A nanobody against a bacterial surface antigen domain

The starting design was a nanobody of 122 residues, modelled against a helix and a strand of its target, a bacterial surface antigen domain-containing protein, perhaps just one domain of it. The structures and outcomes that follow are all a model's predictions, plausible but never checked by experiment.

The target sequence: MMNDYDRKQQENAVFFALNNLKTGQLTRWYNGNTGARGTVKVSMSYPQGSGYCRVLMSQIYYNNKKRDFSETACINSIDNTWRFVR

The starting nanobody: EVQLQASGGGFVQPGGSLRLSCAASGATSGVLTMGWFRQAPGKEREFVSAISREDVGLHYYADSVKGRFTISRDNSKNTVYLQMNSLRAEDTATYYCAWLVRLNEDEVKLYWGQGTQVTVSS

Folding the sequences together gives this model.
């Protein structure tokens, strides 16, 4: 299980990617104290309603393990709120 | 609710410097990221820089401003700063601060401030 600091690093990378990266771009984080690292890539963006959705692909390495997963989040122009699709 | 006030814009000669400030008021306990976007007339709003609230050294810059702009924060004042050096005509734009705030486990809201105008001209 990642510590709280590394989980926050991943969270920051996810929201940075959602708001700031172009489709196909990625961002990375690294914690030299734990050796944990991650990447978050915007793999797809598509319109939805008054806004858009983005599909993110994440890779996290910690404790000699790799975790791959995707998440989808959407934002609209009415309330400017990102919501993950469950 | 979070309200953002941006300031520090103005007219400056090419090569000059300006420092933008963005202060937040209201419920700021869930702030994740604070940043700057800009929009020139006839163009889409573009990312400039962002900094995380909780980490030292986690900051991001658009390629067009790397080496010239520096983002910083003062968490005790709920304020983010953008130091803009070596300004160029193409930096002319309205600059908007934007803050990402976690509302609950499922929702993160993007708040925008009113713009502050930066004009770089001879």
């Amino acid at each position: 299980m990642m510590n709280d600091y590394d989980r926050k690093q991943q969270e920051n990378a996810v929201f940075f990617a959602l708001n700031n990266l172009k489709t196909g771009q990625l961002t990375r984080w690294y914690n030299g104290n734990t050796g944990a690292r991650g990447t978050v890539k915007v793999s797809m963006s598509y319109p939805q309603g008054s806004g858009y959705c983005r599909v993110l692909m994440s890779q996290i390495y910690y404790n000699n393990k790799k975790r791959d997963f995707s998440e989808t989040a959407c934002i609209n122009s009415i309330d400017n709120t990102w919501r993950f699709v469950r | 609710e979070v309200q953002l006030q941006a300031s520090g814009g103005g007219f400056v000669q090419p090569g000059g410097s300006l420092r933008l400030s963005c202060a937040a008021s209201g419920a700021t306990s869930g702030v994740l990221t604070m940043g700057w976007f800009r929009q020139a007339p006839g163009k889409e709003r573009e990312f400039v820089s962002a900094i995380s609230r909780e980490d030292v050294g986690l900051h991001y810059y658009a390629d067009s401003v790397k080496g010239r702009f520096t983002i910083s924060r003062d968490n005790s004042k709920n304020t983010v700063y953008l130091q803009m050096n070596s300004l160029r005509a193409e930096d002319t734009a309205t600059y908007y601060c934007a803050w990402l705030v976690r509302l609950n486990e499922d929702e993160v809201k993007l708040y925008w401030g009113q713009g502050t105008q930066v004009t770089v001209s001879s």

Numbering runs sequentially along each chain, without an antibody scheme. On the helix, the binder's Leu32, Leu100 and Val108 gathered around target Phe15, while its Phe47, Ala50 and Tyr60 covered target Phe16. The binder's CDR3 loop ran alongside the strand, making backbone hydrogen bonds and salt bridges. Every swap below was made in the binder, on the running best, which at first was this design.

Given p.Ser52Asp, p.Leu100Ala and p.Leu110Asp, the first trial's variant was expected to fall far short of the running best in binding. Ser52 had grazed target Asn12, Leu100 had rested on target Phe15 and Asn19, and Leu110 had made a backbone hydrogen bond to target Asn80. The variant could not be placed reliably, and no single swap could be blamed.

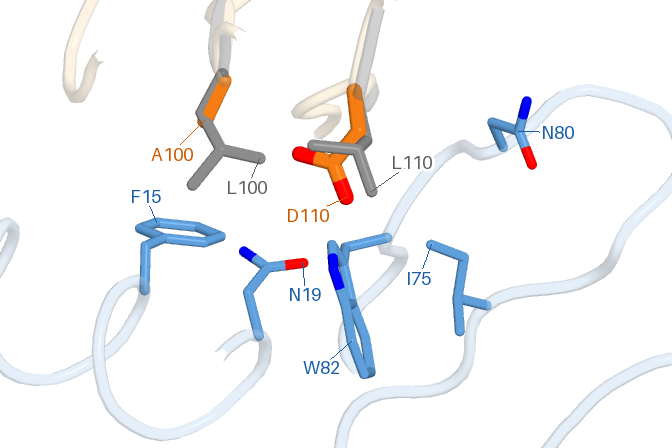
Swaps p.Leu100Ala and p.Leu110Asp, overlaid on the earlier pose near target Phe15, Asn19 and Asn80, with old side chains gray, new ones orange and target residues blue. Here and below, any dashes link polar atoms that lie close in one sampled model; the text counts only contacts that most of the models share.

With p.Ala50Ser, the complex was likely much looser than with the running best. Ala50, in CDR2, had touched target Phe16, and with serine no dependable pose emerged. Perhaps a hydroxyl was poorly accommodated against that aromatic ring.

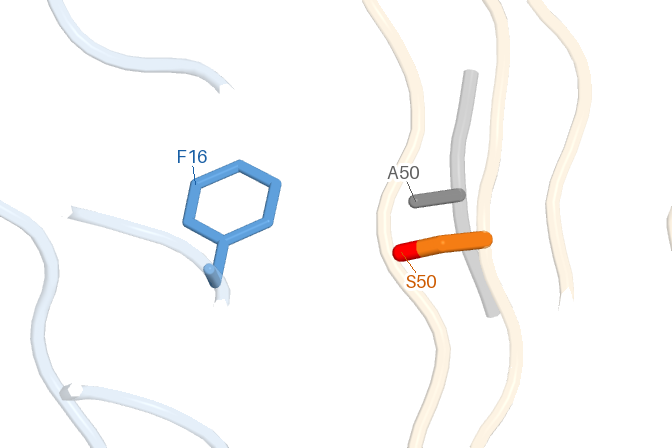
Swap p.Ala50Ser beside target Phe16.

Next came p.Arg102Asn, and the result was a far looser predicted binder. Arg102, in CDR3, had formed a salt bridge with target Glu11. Asparagine is shorter and uncharged, which may explain why the variant found no convincing position.

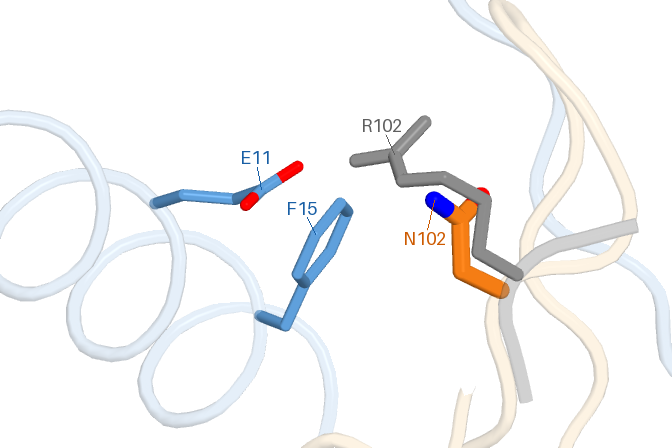
Swap p.Arg102Asn with target Glu11 and Phe15.

The computed effect of p.Leu58Pro, p.Glu107Phe and p.Leu110Phe was strongly detrimental. Leu58 had leaned on target Gln9, and Glu107 had lain across target Thr81 and Arg83, pairing with the arginine's charge. The pose became uncertain. A lost charge, a constrained CDR2 backbone or extra bulk at 110 could each have contributed.

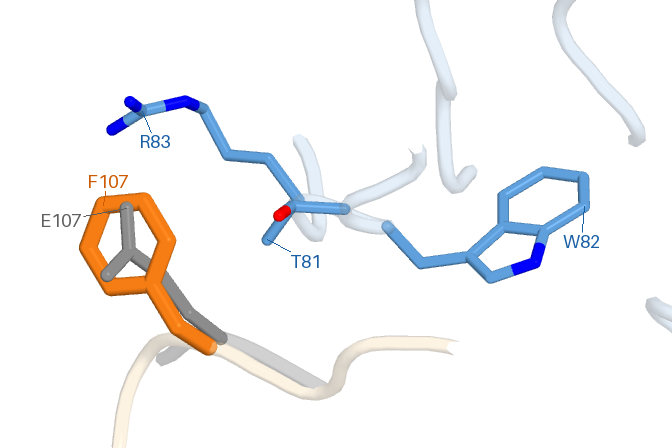
Swap p.Glu107Phe with target Thr81, Trp82 and Arg83.

If p.Glu107Thr were made, binding would probably be compromised. Threonine kept the contact with target Thr81 but lost both the packing and the salt bridge with target Arg83. That suggested the position benefited from glutamate's reach and negative charge.

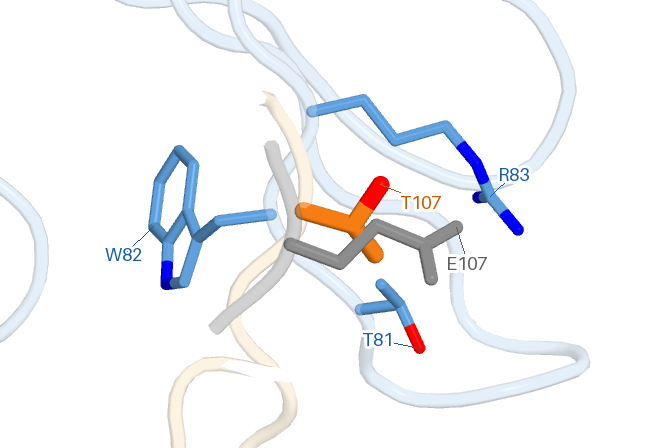
Swap p.Glu107Thr with target Thr81 and Arg83.

Given p.Leu110Asp alone, the variant was expected to bind far less well than the running best, and its placement was unresolved. Leucine's hydrogen bond to target Asn80 used the backbone, which aspartate also has, so that contact did not explain the result. Possibly the site disfavored a charge where a nonpolar side chain had been.

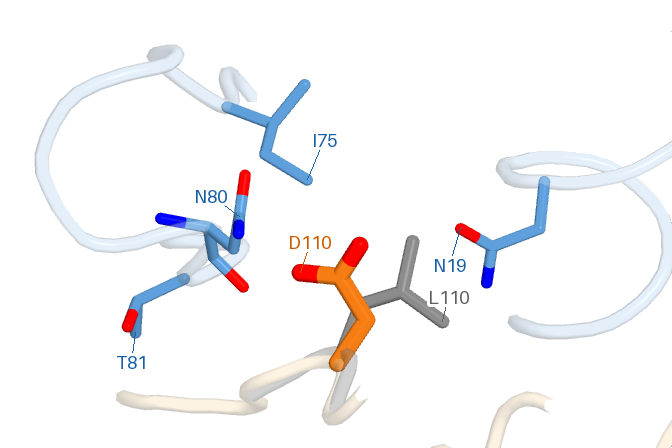
Swap p.Leu110Asp, overlaid on the earlier pose near target Asn19, Ile75 and Asn80.

The complex bearing p.Leu32Ile, p.Leu100Thr and p.Lys109Glu was likely much looser. Leu32, in CDR1, had contacted target Glu11 and Phe15, while Lys109 had only brushed target Asp79, Asn80 and Thr81. No trustworthy pose remained. Less nonpolar cover for Phe15, or a new acid near Asp79, might have mattered, but the swaps were not separated.

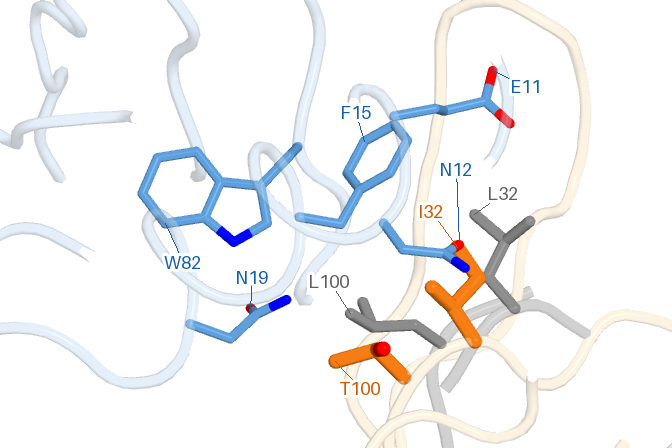
Swaps p.Leu32Ile and p.Leu100Thr with target Glu11, Phe15 and Asn19.

The next trial combined p.Asp55Glu, p.Glu107Thr and p.Leu110Tyr, giving a much weaker predicted binder with no settled position. Asp55, in CDR2, had hydrogen-bonded to target Tyr5. Threonine at 107 had cost less on its own, so the longer acid at 55 or the ring at 110 probably added to the loss.

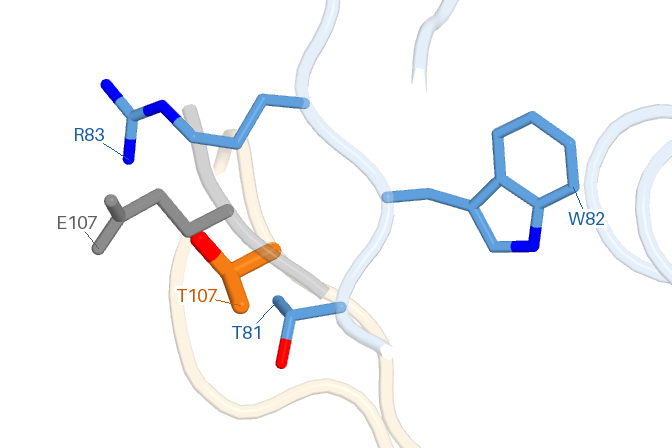
Swap p.Glu107Thr beside target Thr81, Trp82 and Arg83.

The modelled effect of p.Asp55Asn, p.Glu107Asp and p.Leu110Tyr was also severely detrimental. Aspartate preserved the charge that had faced target Arg83, though on a shorter arm. With the pose in doubt and the contacts to target Tyr5 and Asn80 also in play, this did not show whether charge alone sufficed.

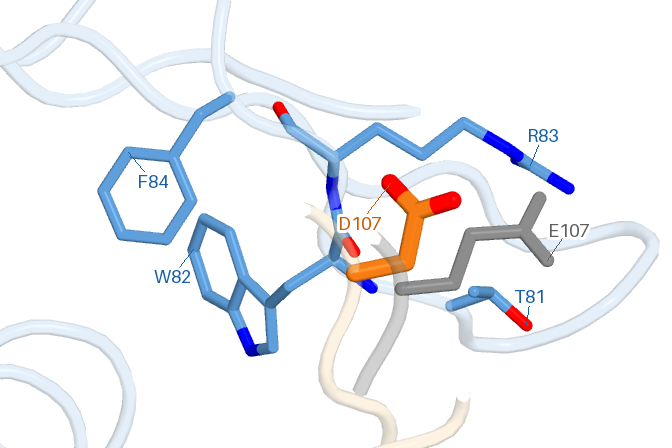
Swap p.Glu107Asp, overlaid on the earlier pose near target Thr81 and Arg83.

If p.Glu54Gln, p.Leu58Pro and p.Leu110Phe were made, binding would probably be badly compromised. Glu54 had lain against target Lys8 in a salt bridge that neutral glutamine cannot form. The variant had no clear placement, but its other swaps had already appeared in a poor combination, leaving that bridge's worth unknown.

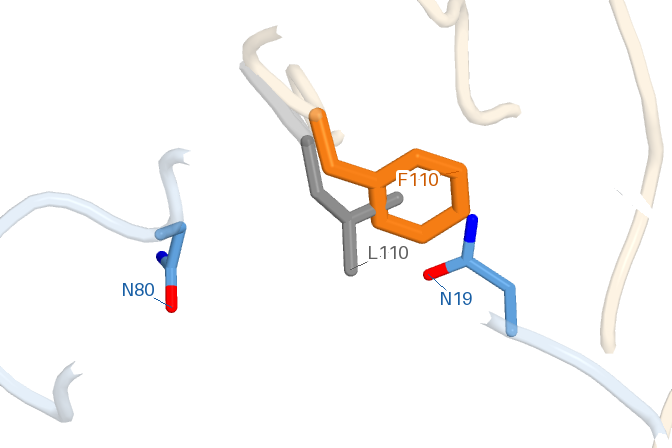
Swap p.Leu110Phe with target Asn19 and Asn80.

Given p.Ala50Val, p.Glu107Tyr and p.Val108Ile, the variant was expected to trail the running best by a wide margin. Val108 had touched target Phe15 while its backbone bonded to target Trp82. All three replacements were larger, so crowding, along with the lost charge at 107, could have accounted for the ill-defined pose.

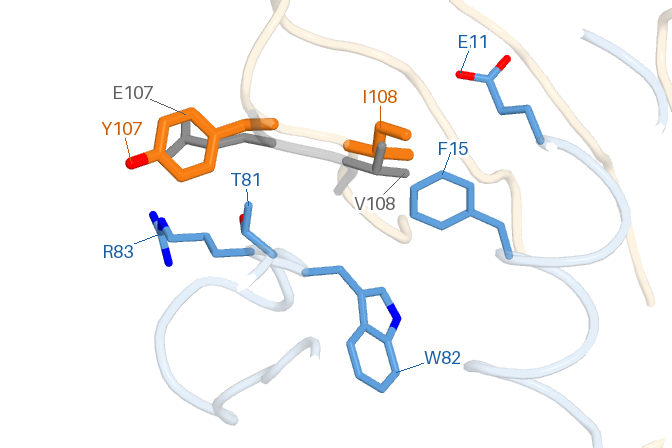
Swaps p.Val108Ile and p.Glu107Tyr, overlaid on the earlier pose near target Phe15, Trp82 and Arg83.

With p.Leu100Glu, the complex was likely far looser, and it could not be modelled with confidence. A carboxylate replaced the leucine that had covered target Phe15 and Asn19. Burying charge beside an aromatic ring is usually costly, and a need for nonpolar bulk here also fitted the earlier alanine and threonine combinations.

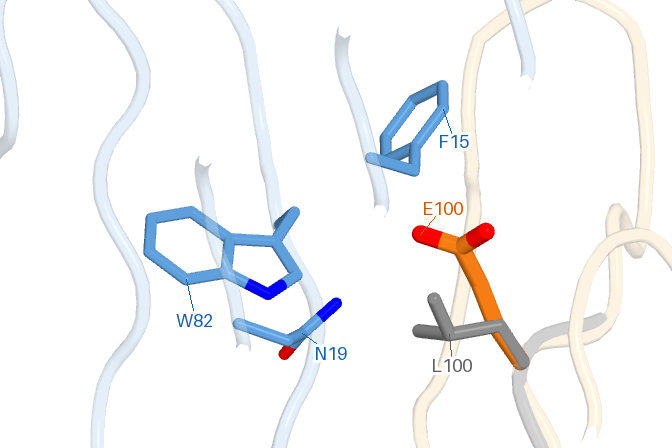
Swap p.Leu100Glu, overlaid on the earlier pose near target Phe15, Asn19 and Trp82.

Then p.Leu32Arg, p.Arg102Leu and p.Leu110Phe were evaluated, and the predicted binder was much looser, again without a reliable pose. The swaps removed the arginine paired with target Glu11 and put another where leucine had met target Phe15. Moving the charge evidently did not compensate, at least alongside phenylalanine at 110.

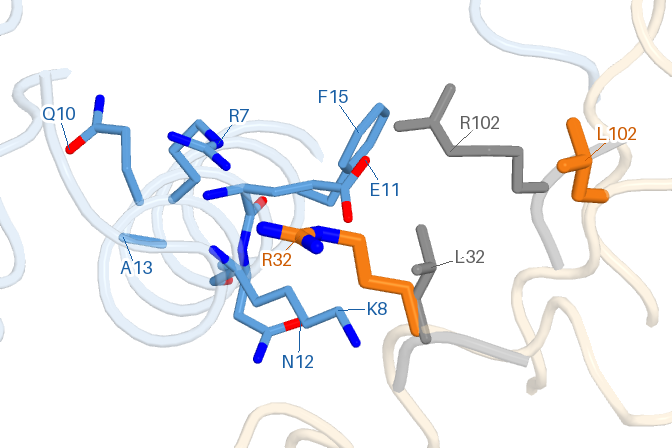
Swaps p.Leu32Arg and p.Arg102Leu, overlaid on the earlier pose near target Glu11, Asn12 and Phe15.

The computed effect of p.Asp55Val was favorable. The hydrogen bond to target Tyr5 gave way to packing against Tyr5 and target Lys8. A tyrosine ring and a lysine's carbon chain both offer nonpolar surface, which valine may have used without the cost of stripping water from an acid. This variant became the running best.

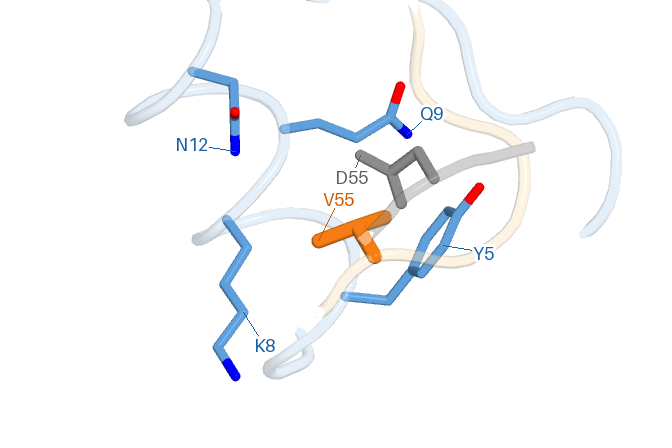
Swap p.Asp55Val with target Tyr5, Lys8, Gln9 and Asn12.

If p.Leu32Ile were added, binding would probably be improved. Isoleucine touched target Glu11 and Phe15 just as leucine had, so the contacts did not explain the gain; a subtler fit was possible. The swap was carried forward. Its earlier appearance in a poor combination showed how companions can mask a useful change.

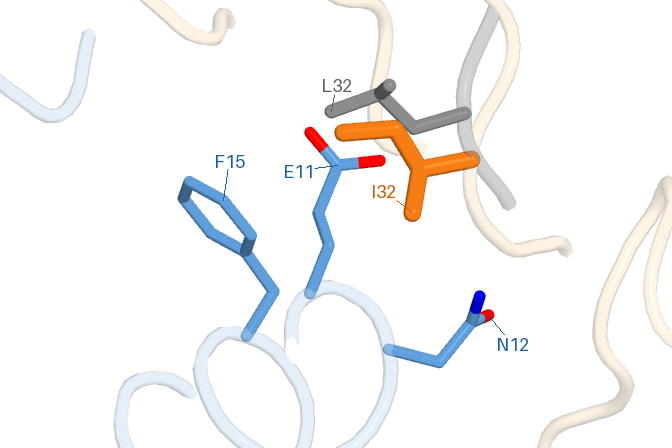
Swap p.Leu32Ile with target Glu11, Asn12 and Phe15.

Given p.Thr33Ser, p.Val56Phe and p.Glu107Met, the variant was expected to fall short of the running best. Position 33 lost its faint touch on target Asn12. Phe56 kept a backbone hydrogen bond to target Tyr5 and added packing against Tyr5 and Gln9. Met107 still lay over target Thr81 and Arg83 but made no salt bridge, and binder Ile32 left target Glu11. The added packing apparently did not offset the losses.

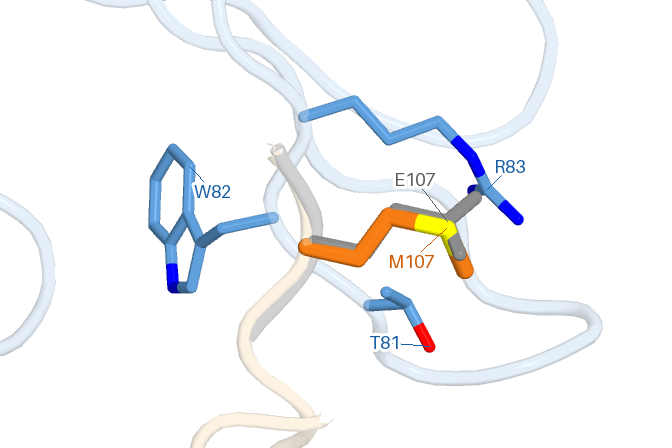
Swap p.Glu107Met with target Thr81, Trp82 and Arg83.

The complex bearing p.Leu100Gln, p.Glu107Gln and p.Lys109Ser was likely far looser. Gln100 stayed against target Phe15 and hydrogen-bonded to its backbone, but lost target Asn19. Gln107 kept its packing without the salt bridge, Ser109 traded packing on target Thr81 for a hydrogen bond, and binder Ile32 again left target Glu11. The new hydrogen bonds seemed poor substitutes for a leucine and a charge pair.

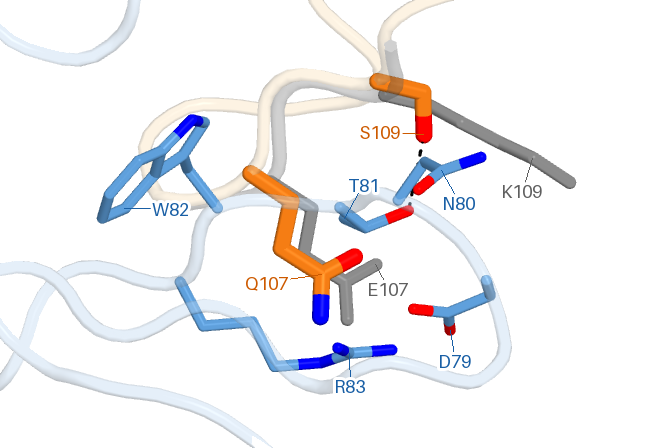
Swaps p.Glu107Gln and p.Lys109Ser with target Asp79, Thr81 and Arg83.

With p.Ser52Ile under evaluation, the result was a far weaker predicted binder. In the running best, Ser52 hydrogen-bonded to target Asn12, whereas isoleucine merely pressed against it. Binder Ile32 also lost target Glu11, and binder Leu58 lost Asn12, suggesting that the bulkier side chain disturbed its neighbors' fit.

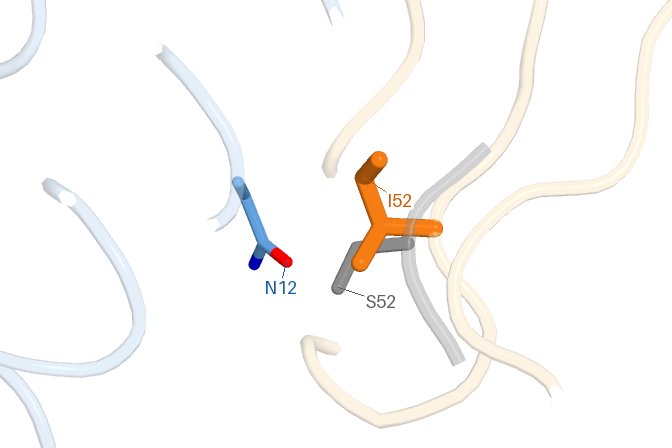
Swap p.Ser52Ile beside target Asn12.

The predicted effect of p.Thr33Asp, p.Glu105Arg and p.Val108Ala was favorable, and all three were kept. Where threonine had skimmed target Asn12, Asp33 lay against target Phe16 and hydrogen-bonded to target Asn20. Arg105 lightly touched target Phe15 and Phe84, where glutamate had made no lasting contact. Ala108 retained valine's contact with Phe15 and its backbone bond to target Trp82.

The pose also shifted. Binder Ala50, whose contact with Phe16 had lapsed, now met Phe16 and Asn20, and binder Leu58 reached Phe16. Meanwhile binder Ile32 left Glu11, Phe47 left Phe16, and Ser52 lost its bond to Asn12. The gain may have reflected this reseating, and no one swap could take the credit.

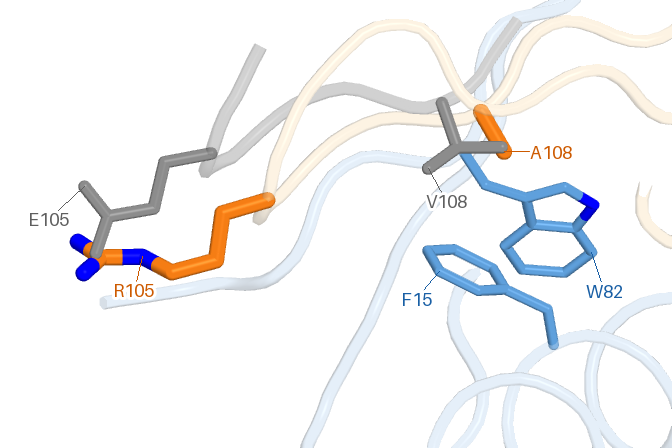
Swaps p.Val108Ala and p.Glu105Arg with target Phe15 and Trp82.

That variant was the best overall, carrying p.Leu32Ile, p.Thr33Asp, p.Asp55Val, p.Glu105Arg and p.Val108Ala. It was predicted to bind far better than the starting design, with a confidently modelled interface.

The final sequence: EVQLQASGGGFVQPGGSLRLSCAASGATSGVIDMGWFRQAPGKEREFVSAISREVVGLHYYADSVKGRFTISRDNSKNTVYLQMNSLRAEDTATYYCAWLVRLNRDEAKLYWGQGTQVTVSS

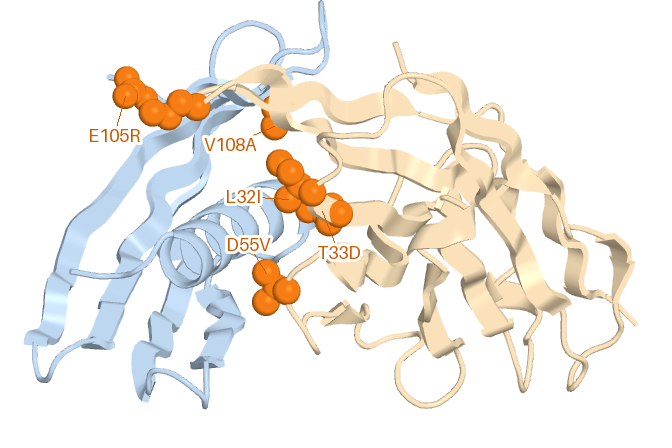
The final complex, with the target pale blue, the binder pale orange and side chains that differ from the start as orange spheres.

Taken together, the predictions favored mostly nonpolar cover for the target's two helical phenylalanines. Target Phe15 was met by binder Ile32, Leu100 and Ala108, and target Phe16 by binder Ala50, Leu58 and Tyr60, along with Ser52 and Asp33. Hydrogen bonds ran from binder Asp33 to target Asn20 and from binder Tyr60 to target Gln25. At binder position 55 they favored valine, which finally rested against target Gln9 and Asn12.

They also favored keeping complementary charges, with binder Arg102 facing target Glu11 and binder Glu107 facing target Arg83. Binder Asp106 paired with target Arg86, though it was never varied. The backbone of binder residues 106, 108 and 110 held the target's strand and adjoining loop at Phe84, Trp82 and Asn80.

Single swaps argued against a hydroxyl at binder position 50, a bulky side chain at 52, an acid at 100 or 110, and short neutral residues at 102 or 107. Proline at 58 and aromatic rings at 107 or 110 appeared only in unfavorable combinations, so the predicted case against them was weaker.